Interviewer: The target is mouse B9 domain-containing protein 2 (B9d2), with this sequence: MAEVHVIGQIIGATGFSESSLFCKWGIHTGAAWKLLSGVREGQTQVDTPQIGDMAYWSHPIDLHFATKGLQGWPRLHLQVWSQDSFGRCQLAGYGFCHVPSSPGTHQLDCPTWRPLGSWREQLARAFVGGGPQLLHADTIYSGADRYRLHTAAGGTVHLGIGLLLRHFDRYGVEC

The starting antibody Fv, numbered sequentially along each chain, is: VH: EMQLVESGGGLVQPGGSLRLSCAASGFTFSEYYMHWVRQAPGKGPEWVGLIRNKADSYTTQYAASVKGRFTISRDDSKNSVYLQMNSLKTEDTAVYYCARDEYGNWLYAFDIWGQGVLVTVSS VL: DIVMTQSPLSLPVTPGEPASISCRSSQSLLPSNGFNYIDWYLQKPGQSPQLLIYFGKYRASGVPDRFSGSGSGTDFTLKISRVEAEDVGVYFCMQALETPLTFGQGTKLEIK

Predicted starting complex, target first:
């Protein structure tokens, strides 16, 4: 079995107009991938930007996978939430990004979207637990381009992701 | 490694037919929209069409230049997408690529391309 | 159909110097959701295209930070802060707003 270590952090976020932000995250992999250590999901602490628009979390990610092949490469799913002074939470943005496929340290900037209108909570639930089900869900609309009309751009989540590969030589990958 | 490999190109006379295949590996093929893009010699790329995933009922769209003549299909059990080209014209001469659409209905972005196959339509 | 117009069509550059490529669309690529629906691709000699930039400014996986995208609405720019020999090839913009998806004519970047 080949092995992958995903070691890094969710650094923070910019470009959100909301205050008191936190990030929920999850990782989705294909069926040939087994988690050896770590957890597939987590949540940052709340941070309120004091100067500028940057929230800082520095939330660690430390995952170790075994895999039988290259199919189902890991993808991170992100939800940025805001918390008001009464403790009520609202989704500020969601997005996803691929875990890089080459070894080394990578800086990732992940765009986010938020749903508009009545389907907001349904999309948030479908996205929790991390999967491309959002692209496959029986959503509010038929047709390929409907999400563009029913979303608003959110901010950007910034990640630093280190990747270590072991025993990938039989797939033609030098590591 | 995520890969797309096209096959089935070649030389064909005007009015003829040809079927291209694109085999995917290294990702969950059934979740993605797939596109065909062609590039005539010395020219920029031209989008040919797309096929959506099962969740979006495998619907297709085509460029006007090929609509009615070309048909895109897929077989998720074989991780493959196909381009059936009928009534071929000399202006269909190009390298044909299959491409994976990373985001589907959020953004058309082709993050993985095959190596391409040459189709030559000439008498 | 949305027409994409690139300039320049040929761009000779000295290694280590910056390069800039422009792309103009025949209609706005900025719908009300606030994203610019434009991608940038590089086709190196003898290779298939590879994605560089999506949503006008976000770098694809593995793309060096010397590549950046900017612009909004109808006018977009791809910049390379310091051109390297491996950057040689043809650069294409593509509008990603609506089908049929349409590409610019290409900009051939060469080392002079």
């Amino acid at each position: 079995m080949a092995e992958v270590h995903v070691i890094g952090q969710i650094i923070g976020a910019t470009g959100f107009s909301e205050s008191s932000l936190f990030c929920k995250w999850g990782i989705h992999t294909g069926a040939a991938w087994k988690l050896l250590s770590g957890v597939r999901e987590g949540q940052t602490q709340v941070d309120t930007p004091q100067i500028g628009d940057m929230a800082y979390w520095s939330h660690p990610i430390d995952l170790h996978f075994a895999t039988k092949g290259l199919q189902g490469w890991p993808r991170l799913h992100l939800q940025v939430w805001s918390q008001d002074s009464f403790g009520r939470c609202q989704l500020a943005g969601y997005g996803f990004c691929h875990v890089p496929s080459s070894p080394g340290t990578h800086q990732l900037d992940c765009p986010t979207w938020r749903p508009l209108g009545s389907w907001r909570e349904q999309l948030a639930r479908a996205f929790v637990g991390g999967g491309p089900q959002l692209l496959h869900a029986d959503t509010i609309y038929s047709g390929a381009d409907r999400y563009r009309l029913h979303t608003a751009a959110g901010g950007t989540v910034h990640l630093g992701i280190g990747l270590l590969l072991r025993h990938f030589d039989r797939y033609g990958v030098e590591c | 490694e995520m890969q797309l490999v096209e096959s089935g190109g070649g030389l064909v006379q005007p009015g003829g037919s040809l079927r291209l295949s694109c085999a995917a590996s290294g990702f969950t093929f059934s979740e993605y929209y797939m596109h065909w893009v062609r590039q005539a010699p010395g020219k920029g790329p031209e989008w040919v069409g797309l096929i959506r995933n099962k969740a979006d009922s495998y619907t297709t769209q085509y460029a006007a230049s090929v609509k009615g003549r070309f048909t895109i299909s897929r077989d998720d059990s074989k991780n493959s997408v196909y381009l059936q080209m009928n009534s071929l014209k000399t202006e269909d001469t190009a390298v044909y690529y299959c491409a994976r659409d990373e985001y589907g209905n959020w953004l058309y972005a082709f993050d993985i391309w095959g190596q391409g196959v040459l189709v030559t339509v000439s008498s | 159909d949305i027409v994409m117009t690139q300039s320049p069509l040929s761009l000779p550059v000295t290694p280590g110097e910056p390069a800039s490529i422009s792309c103009r669309s025949s209609q706005s690529l900025l719908p009300s959701n606030g994203f610019n629906y434009i991608d940038w691709y590089l086709q190196k000699p003898g290779q298939s295209p590879q994605l560089l930039i999506y949503f006008g400014k976000y770098r694809a996986s593995g793309v060096p930070d010397r590549f950046s995208g900017s612009g909004s609405g109808t006018d977009f720019t791809l910049k390379i802060s310091r051109v390297e020999a491996e950057d040689v090839g043809v650069y294409f913009c593509m509008q990603a707003l609506e089908t049929p998806l349409t590409f610019g004519q290409g900009t051939k970047l060469e080392i002079k």

Designer: Every structure and every effect on binding described here comes from computation, not from an experiment.

Interviewer: What happens with heavy-chain D56W, in CDR-H2?

Designer: Predicted affinity probably falls. A small acidic side chain becomes a bulky aromatic one, but neither the start nor this mutant has a reliable placement on the target, so contacts can't explain the result. Asp56 stays.

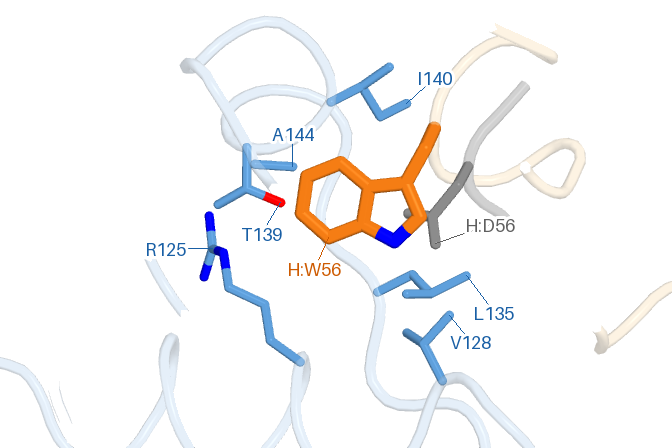
Heavy-chain D56W, with the old side chain in gray, the new one in orange, and target residues including Arg125, Val128 and Leu135 in blue. The close-ups each come from a single predicted structure, whose polar contacts are dashed; the text goes by what most predictions agree on, which may be fewer bonds.

Interviewer: And light-chain F55M, in CDR-L2?

Designer: It probably scores below the parent sequence. Methionine replaces a rigid ring with a flexible hydrophobic chain. The binding mode remains uncertain, so I can't point to a cause, and the mutation is dropped.

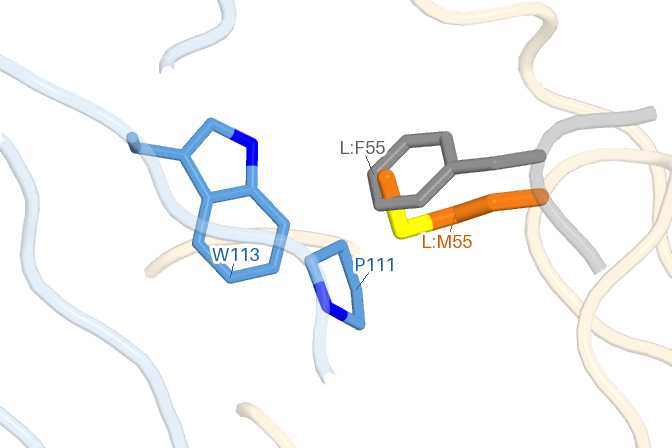
Light-chain F55M, with target Pro111 and Trp113.

Interviewer: What about light-chain S61F, in the same loop?

Designer: Predicted affinity is about unchanged. Exchanging a small polar residue for a large hydrophobic one still leaves the antibody without a well-defined position on the target. The start remains the parent sequence.

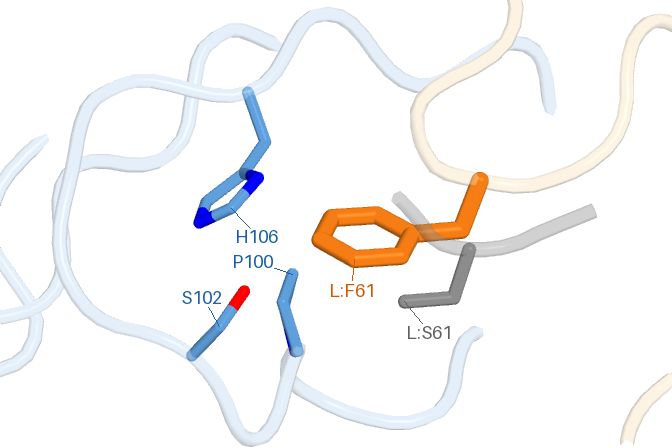
Light-chain S61F, with target Pro100, Ser102 and His106.

Interviewer: How does light-chain F55L fare?

Designer: Predicted affinity rises, and this mutant becomes the parent sequence. The complex now has a credible arrangement, with light-chain Leu55 resting against target Pro111. Proline's ring offers a small nonpolar surface. Phenylalanine and methionine are hydrophobic too, so I infer that leucine's compact, branched shape matters more than hydrophobicity alone.

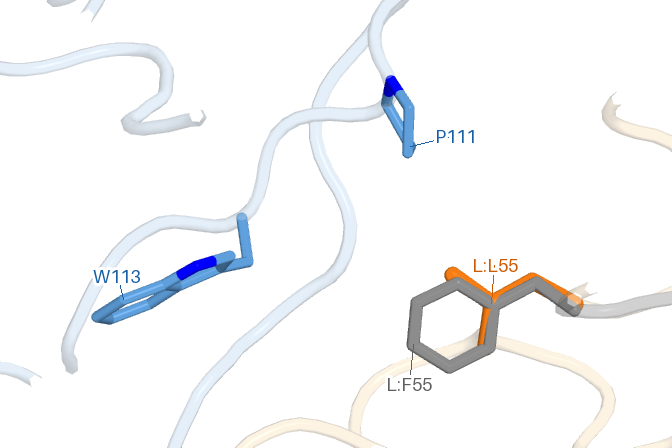
Light-chain F55L, with target Pro111 and Trp113.

Interviewer: What about heavy-chain L107I together with light-chain F35Y?

Designer: The pair is predicted to stabilize the complex, and both are carried forward. In CDR-H3, heavy-chain Leu107 has no consistent partner, whereas isoleucine lies against target Trp113. In CDR-L1, light-chain Phe35 already touches target Pro111, Trp113 and Ala153. Tyrosine keeps those contacts and adds hydrogen bonds to the backbone of target Thr112 and Gly154.

A hydroxyl plausibly suits a ring whose edge lies near exposed backbone. Both mutations gain contacts, though, so neither can take the credit alone.

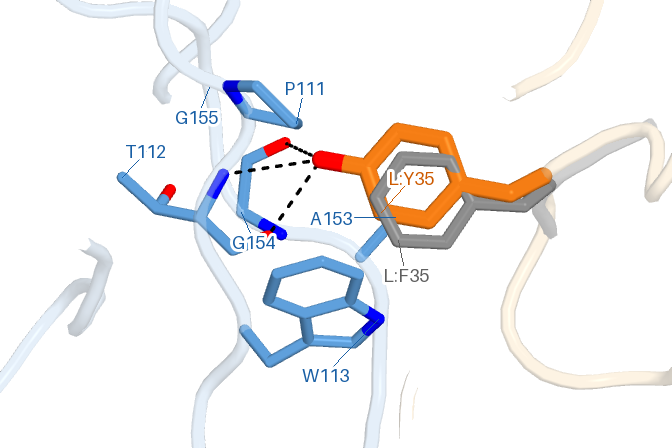
Light-chain F35Y, with target Pro111, Thr112, Trp113, Ala153 and Gly154.

Interviewer: And heavy-chain Y108D with light-chain N33V?

Designer: Predicted affinity falls sharply, so neither is kept. In the parent sequence, heavy-chain Tyr108 touches target Ala144, while light-chain Asn33 sits against target Ala152 and makes a backbone-to-backbone hydrogen bond with Ala153. The mutant can't be placed with confidence. A charge beside a nonpolar alanine could be costly, and valine could reshape CDR-L1, but this pair doesn't separate those effects.

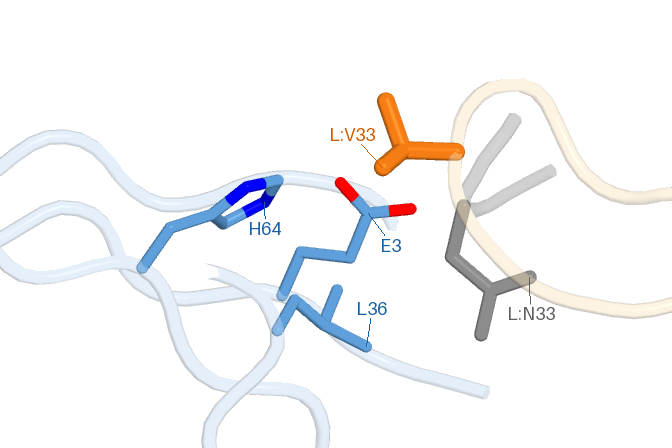
Light-chain N33V, with the old binder laid onto the new pose and target Glu3, Leu36 and His64 drawn.

Interviewer: What does light-chain N33D do on its own?

Designer: It scores far below the parent sequence, and Asn33 stays. Aspartate is nearly the same shape as asparagine, yet the well-defined binding mode disappears. The original hydrogen bond to target Ala153 uses the backbone, which aspartate also has. I therefore suspect that the charge is poorly tolerated near target Ala152, or that the neutral amide helps hold the loop's shape.

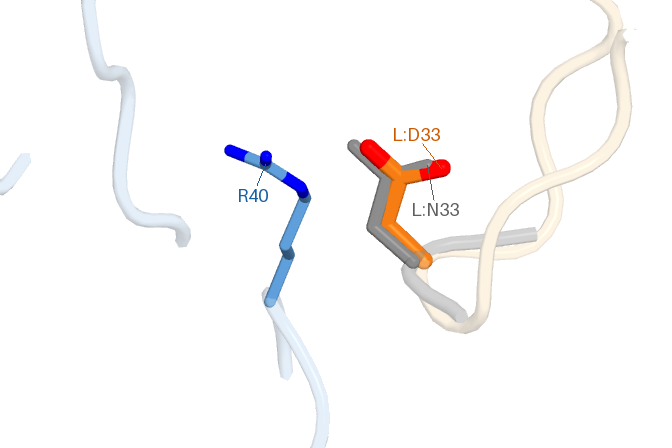
Light-chain N33D, with the old binder laid onto the new pose and target Arg40 drawn.

Interviewer: How about heavy-chain R100Q and N105S, both in CDR-H3?

Designer: That mutant scores about level with the parent sequence and isn't adopted. Neither arginine nor glutamine at heavy-chain position 100 makes a lasting contact. Heavy-chain Asn105 leans on target Tyr147, whereas serine touches target Gly143 and Ala144 and hydrogen-bonds to their backbone.

Elsewhere, the heavy chain gains contacts with target Gln71, His98 and Ser101, but heavy-chain Trp106 loses target Tyr147 and light-chain Tyr58 loses its packing against target Thr156. The gains and losses may simply cancel.

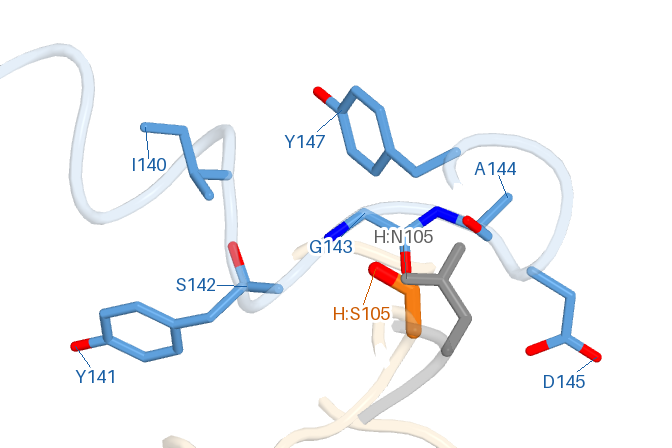
Heavy-chain N105S, with target residues including Gly143, Ala144 and Tyr147.

Interviewer: What happens with heavy-chain W106D plus light-chain Y35F?

Designer: They are predicted to destabilize the complex severely, and both are dropped. In the parent sequence, heavy-chain Trp106 nestles among target Trp113, Phe127, Tyr147 and Thr151. The mutant has no dependable placement. Aspartate seems a poor match for that largely aromatic patch, and Y35F removes the hydroxyl that presumably bonds to the target backbone. Phe35 is compatible with a defined complex in an earlier parent sequence, which makes me suspect W106D, but that mutation isn't isolated.

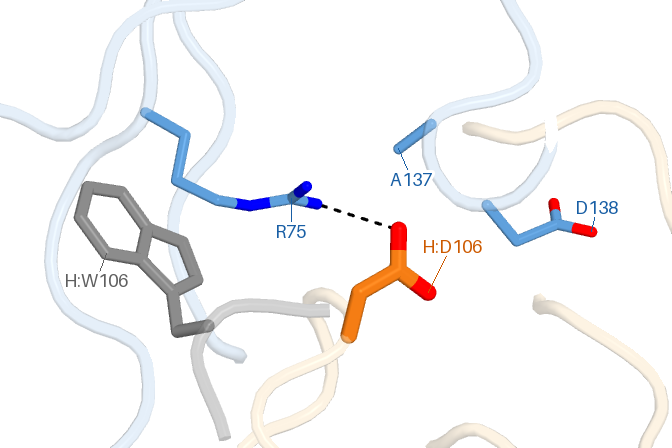
Heavy-chain W106D, with the old binder laid onto the new pose and target Arg75, Ala137 and Asp138 drawn.

Interviewer: And heavy-chain N105D plus light-chain P31Y?

Designer: This mutant scores above the parent sequence and replaces it. Heavy-chain Asp105 keeps the contact with target Tyr147, adds Gly143 and Ala144, and hydrogen-bonds through its own backbone to target Arg148. Light-chain Pro31 only grazes that arginine, while tyrosine lies against it and hydrogen-bonds to target Asp145. Its ring and hydroxyl appear well suited to reaching both.

Heavy-chain Asp56 also gains a hydrogen bond to target Tyr147, although heavy-chain Glu102 loses one to target His98 and light-chain Leu55 loses contact with target Trp113. The benefit may come from covering the target's helical stretch around Arg148 more fully, but I can't divide it between the mutations.

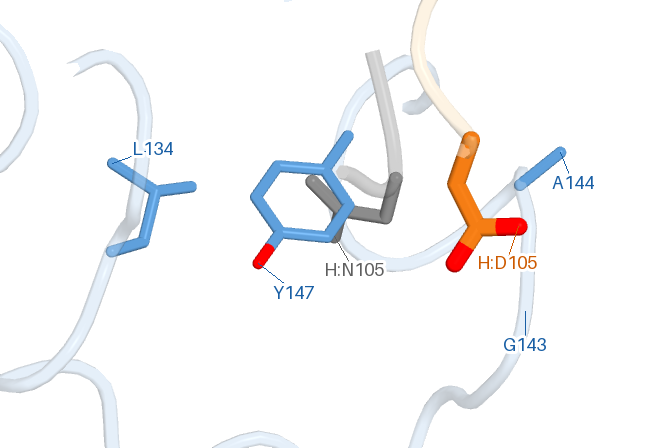
Heavy-chain N105D, with target Leu134, Gly143, Ala144 and Tyr147.

Interviewer: What about heavy-chain D105T?

Designer: Predicted affinity falls steeply, so Asp105 stays. Aspartate fits against target Gly143, Ala144 and Tyr147, while threonine leaves the whole placement uncertain. Losing the charge is unlikely to be the full explanation, since asparagine and serine both allow a defined complex in earlier sequences. Threonine branches right beside the backbone, which may crowd this spot or distort the loop.

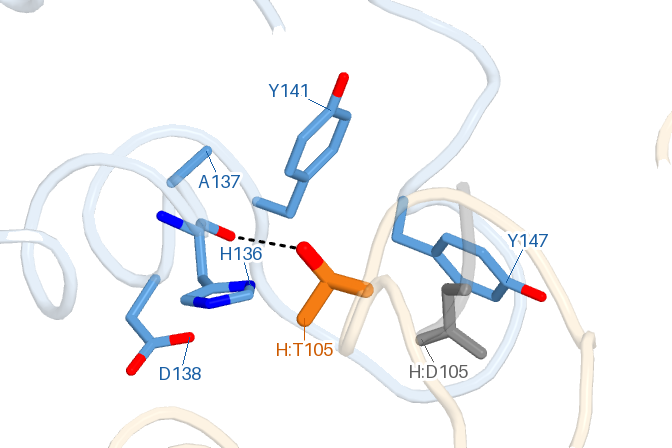
Heavy-chain D105T, with the old binder laid onto the new pose and target residues including His136, Tyr141 and Tyr147 drawn.

Interviewer: How do heavy-chain E31I and W106M fare together?

Designer: They score below the parent sequence, and neither is kept. In CDR-H1, heavy-chain Glu31 forms a salt bridge with target Arg75, which isoleucine gives up for a contact with target Gly130. Heavy-chain Met106 retains tryptophan's contacts with target Trp113, Leu123 and Tyr147 and its backbone hydrogen bond to Arg148, but no longer reaches Phe96 or Pro132.

New heavy-chain contacts appear elsewhere, with target Trp73, Pro132 and Ala137. The lost salt bridge, the smaller hydrophobic surface, or both could outweigh them.

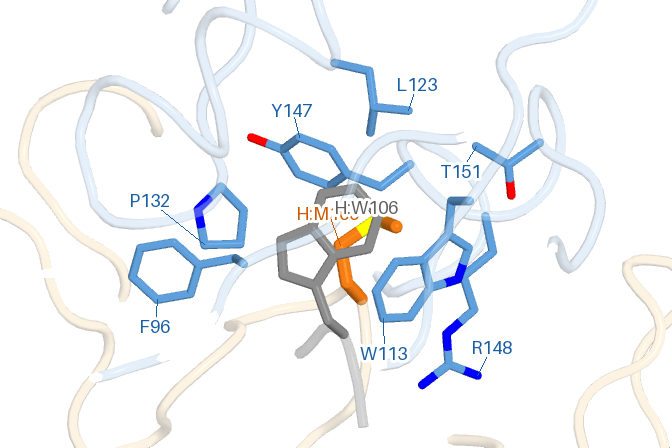
Heavy-chain W106M, with target residues including Phe96, Trp113, Leu123, Pro132 and Tyr147.

Interviewer: And light-chain Y58Q, in CDR-L2?

Designer: It is predicted to destabilize the complex greatly, so Tyr58 stays. The tyrosine lies against target Pro111 and Thr156 and hydrogen-bonds to the latter. With glutamine, no convincing binding mode emerges. Glutamine can also form hydrogen bonds, so the ring's flat surface and reach are probably what it fails to replace.

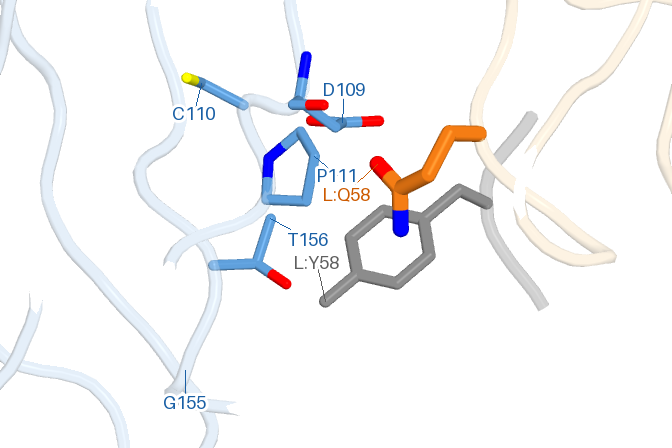
Light-chain Y58Q, with target residues including Pro111, Gly155 and Thr156.

Interviewer: What does light-chain A96G do, in CDR-L3?

Designer: It scores far below the parent sequence and is dropped. The contacts don't explain this. Glycine keeps alanine's backbone hydrogen bond to target Arg148, and the heavy chain even gains contacts with target Gly72 and Arg146. Glycine may make the loop too flexible, but that is conjecture.

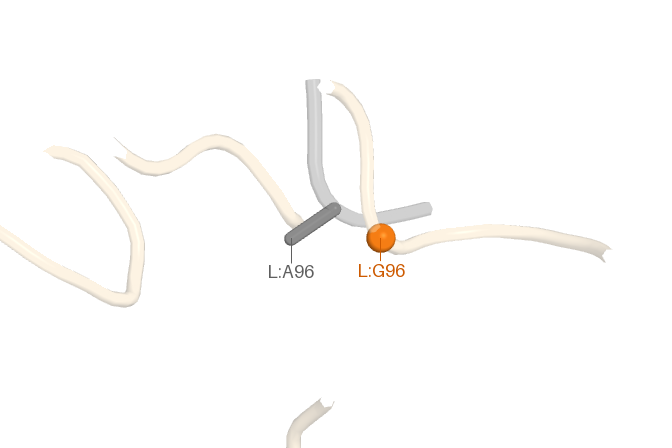
Light-chain A96G, with no target residue close enough to be drawn.

Interviewer: Which sequence is best overall?

Designer: The one carrying heavy-chain N105D and L107I with light-chain P31Y, F35Y and F55L. Its predicted affinity is far above the start's, and its modelled interface is moderately confident. The sequence is: VH: EMQLVESGGGLVQPGGSLRLSCAASGFTFSEYYMHWVRQAPGKGPEWVGLIRNKADSYTTQYAASVKGRFTISRDDSKNSVYLQMNSLKTEDTAVYYCARDEYGDWIYAFDIWGQGVLVTVSS VL: DIVMTQSPLSLPVTPGEPASISCRSSQSLLYSNGYNYIDWYLQKPGQSPQLLIYLGKYRASGVPDRFSGSGSGTDFTLKISRVEAEDVGVYFCMQALETPLTFGQGTKLEIK

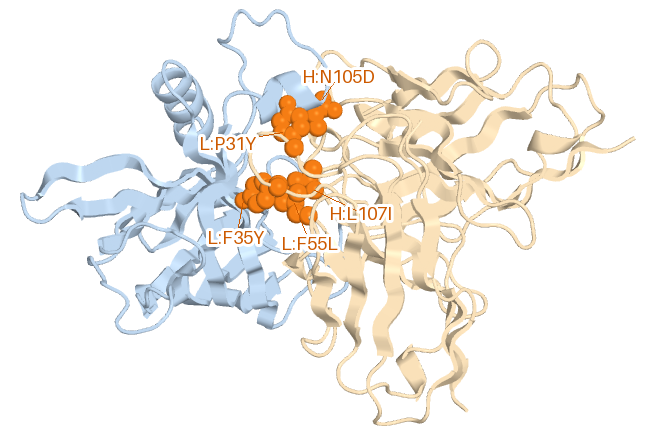
The whole final complex, with the target in pale blue, the binder in pale orange, and side chains that differ from the start as orange spheres.

Interviewer: So what does this target want from a binder?

Designer: The predictions favor hydrophobic cover for target Pro111 and Trp113. Light-chain Leu55 and Tyr58 meet the proline, while light-chain Tyr35 and heavy-chain Ile107 meet the tryptophan, with both tyrosines adding hydrogen bonds. Heavy-chain position 106 appears to suit a large aromatic residue that spans target Trp113, Phe96, Leu123, Pro132 and Tyr147.

They also favor close, partly polar contact with the target from Gly143 to Arg148. That means aspartate at heavy-chain 105, tyrosine at light-chain 31, and backbone hydrogen bonds from CDR-H3 and CDR-L3 to target Arg148. Acidic residues at heavy-chain 31 and 56 pair with target Arg75 and Arg146 respectively, and neutral light-chain Asn33 lines up with the backbone of target Ala153.

The predictions argue most clearly against threonine at heavy-chain 105 and, in the light chain, against aspartate at 33, glutamine in place of the ring at 58, and glycine at 96. At these positions, even a seemingly mild mutation carries a large predicted cost.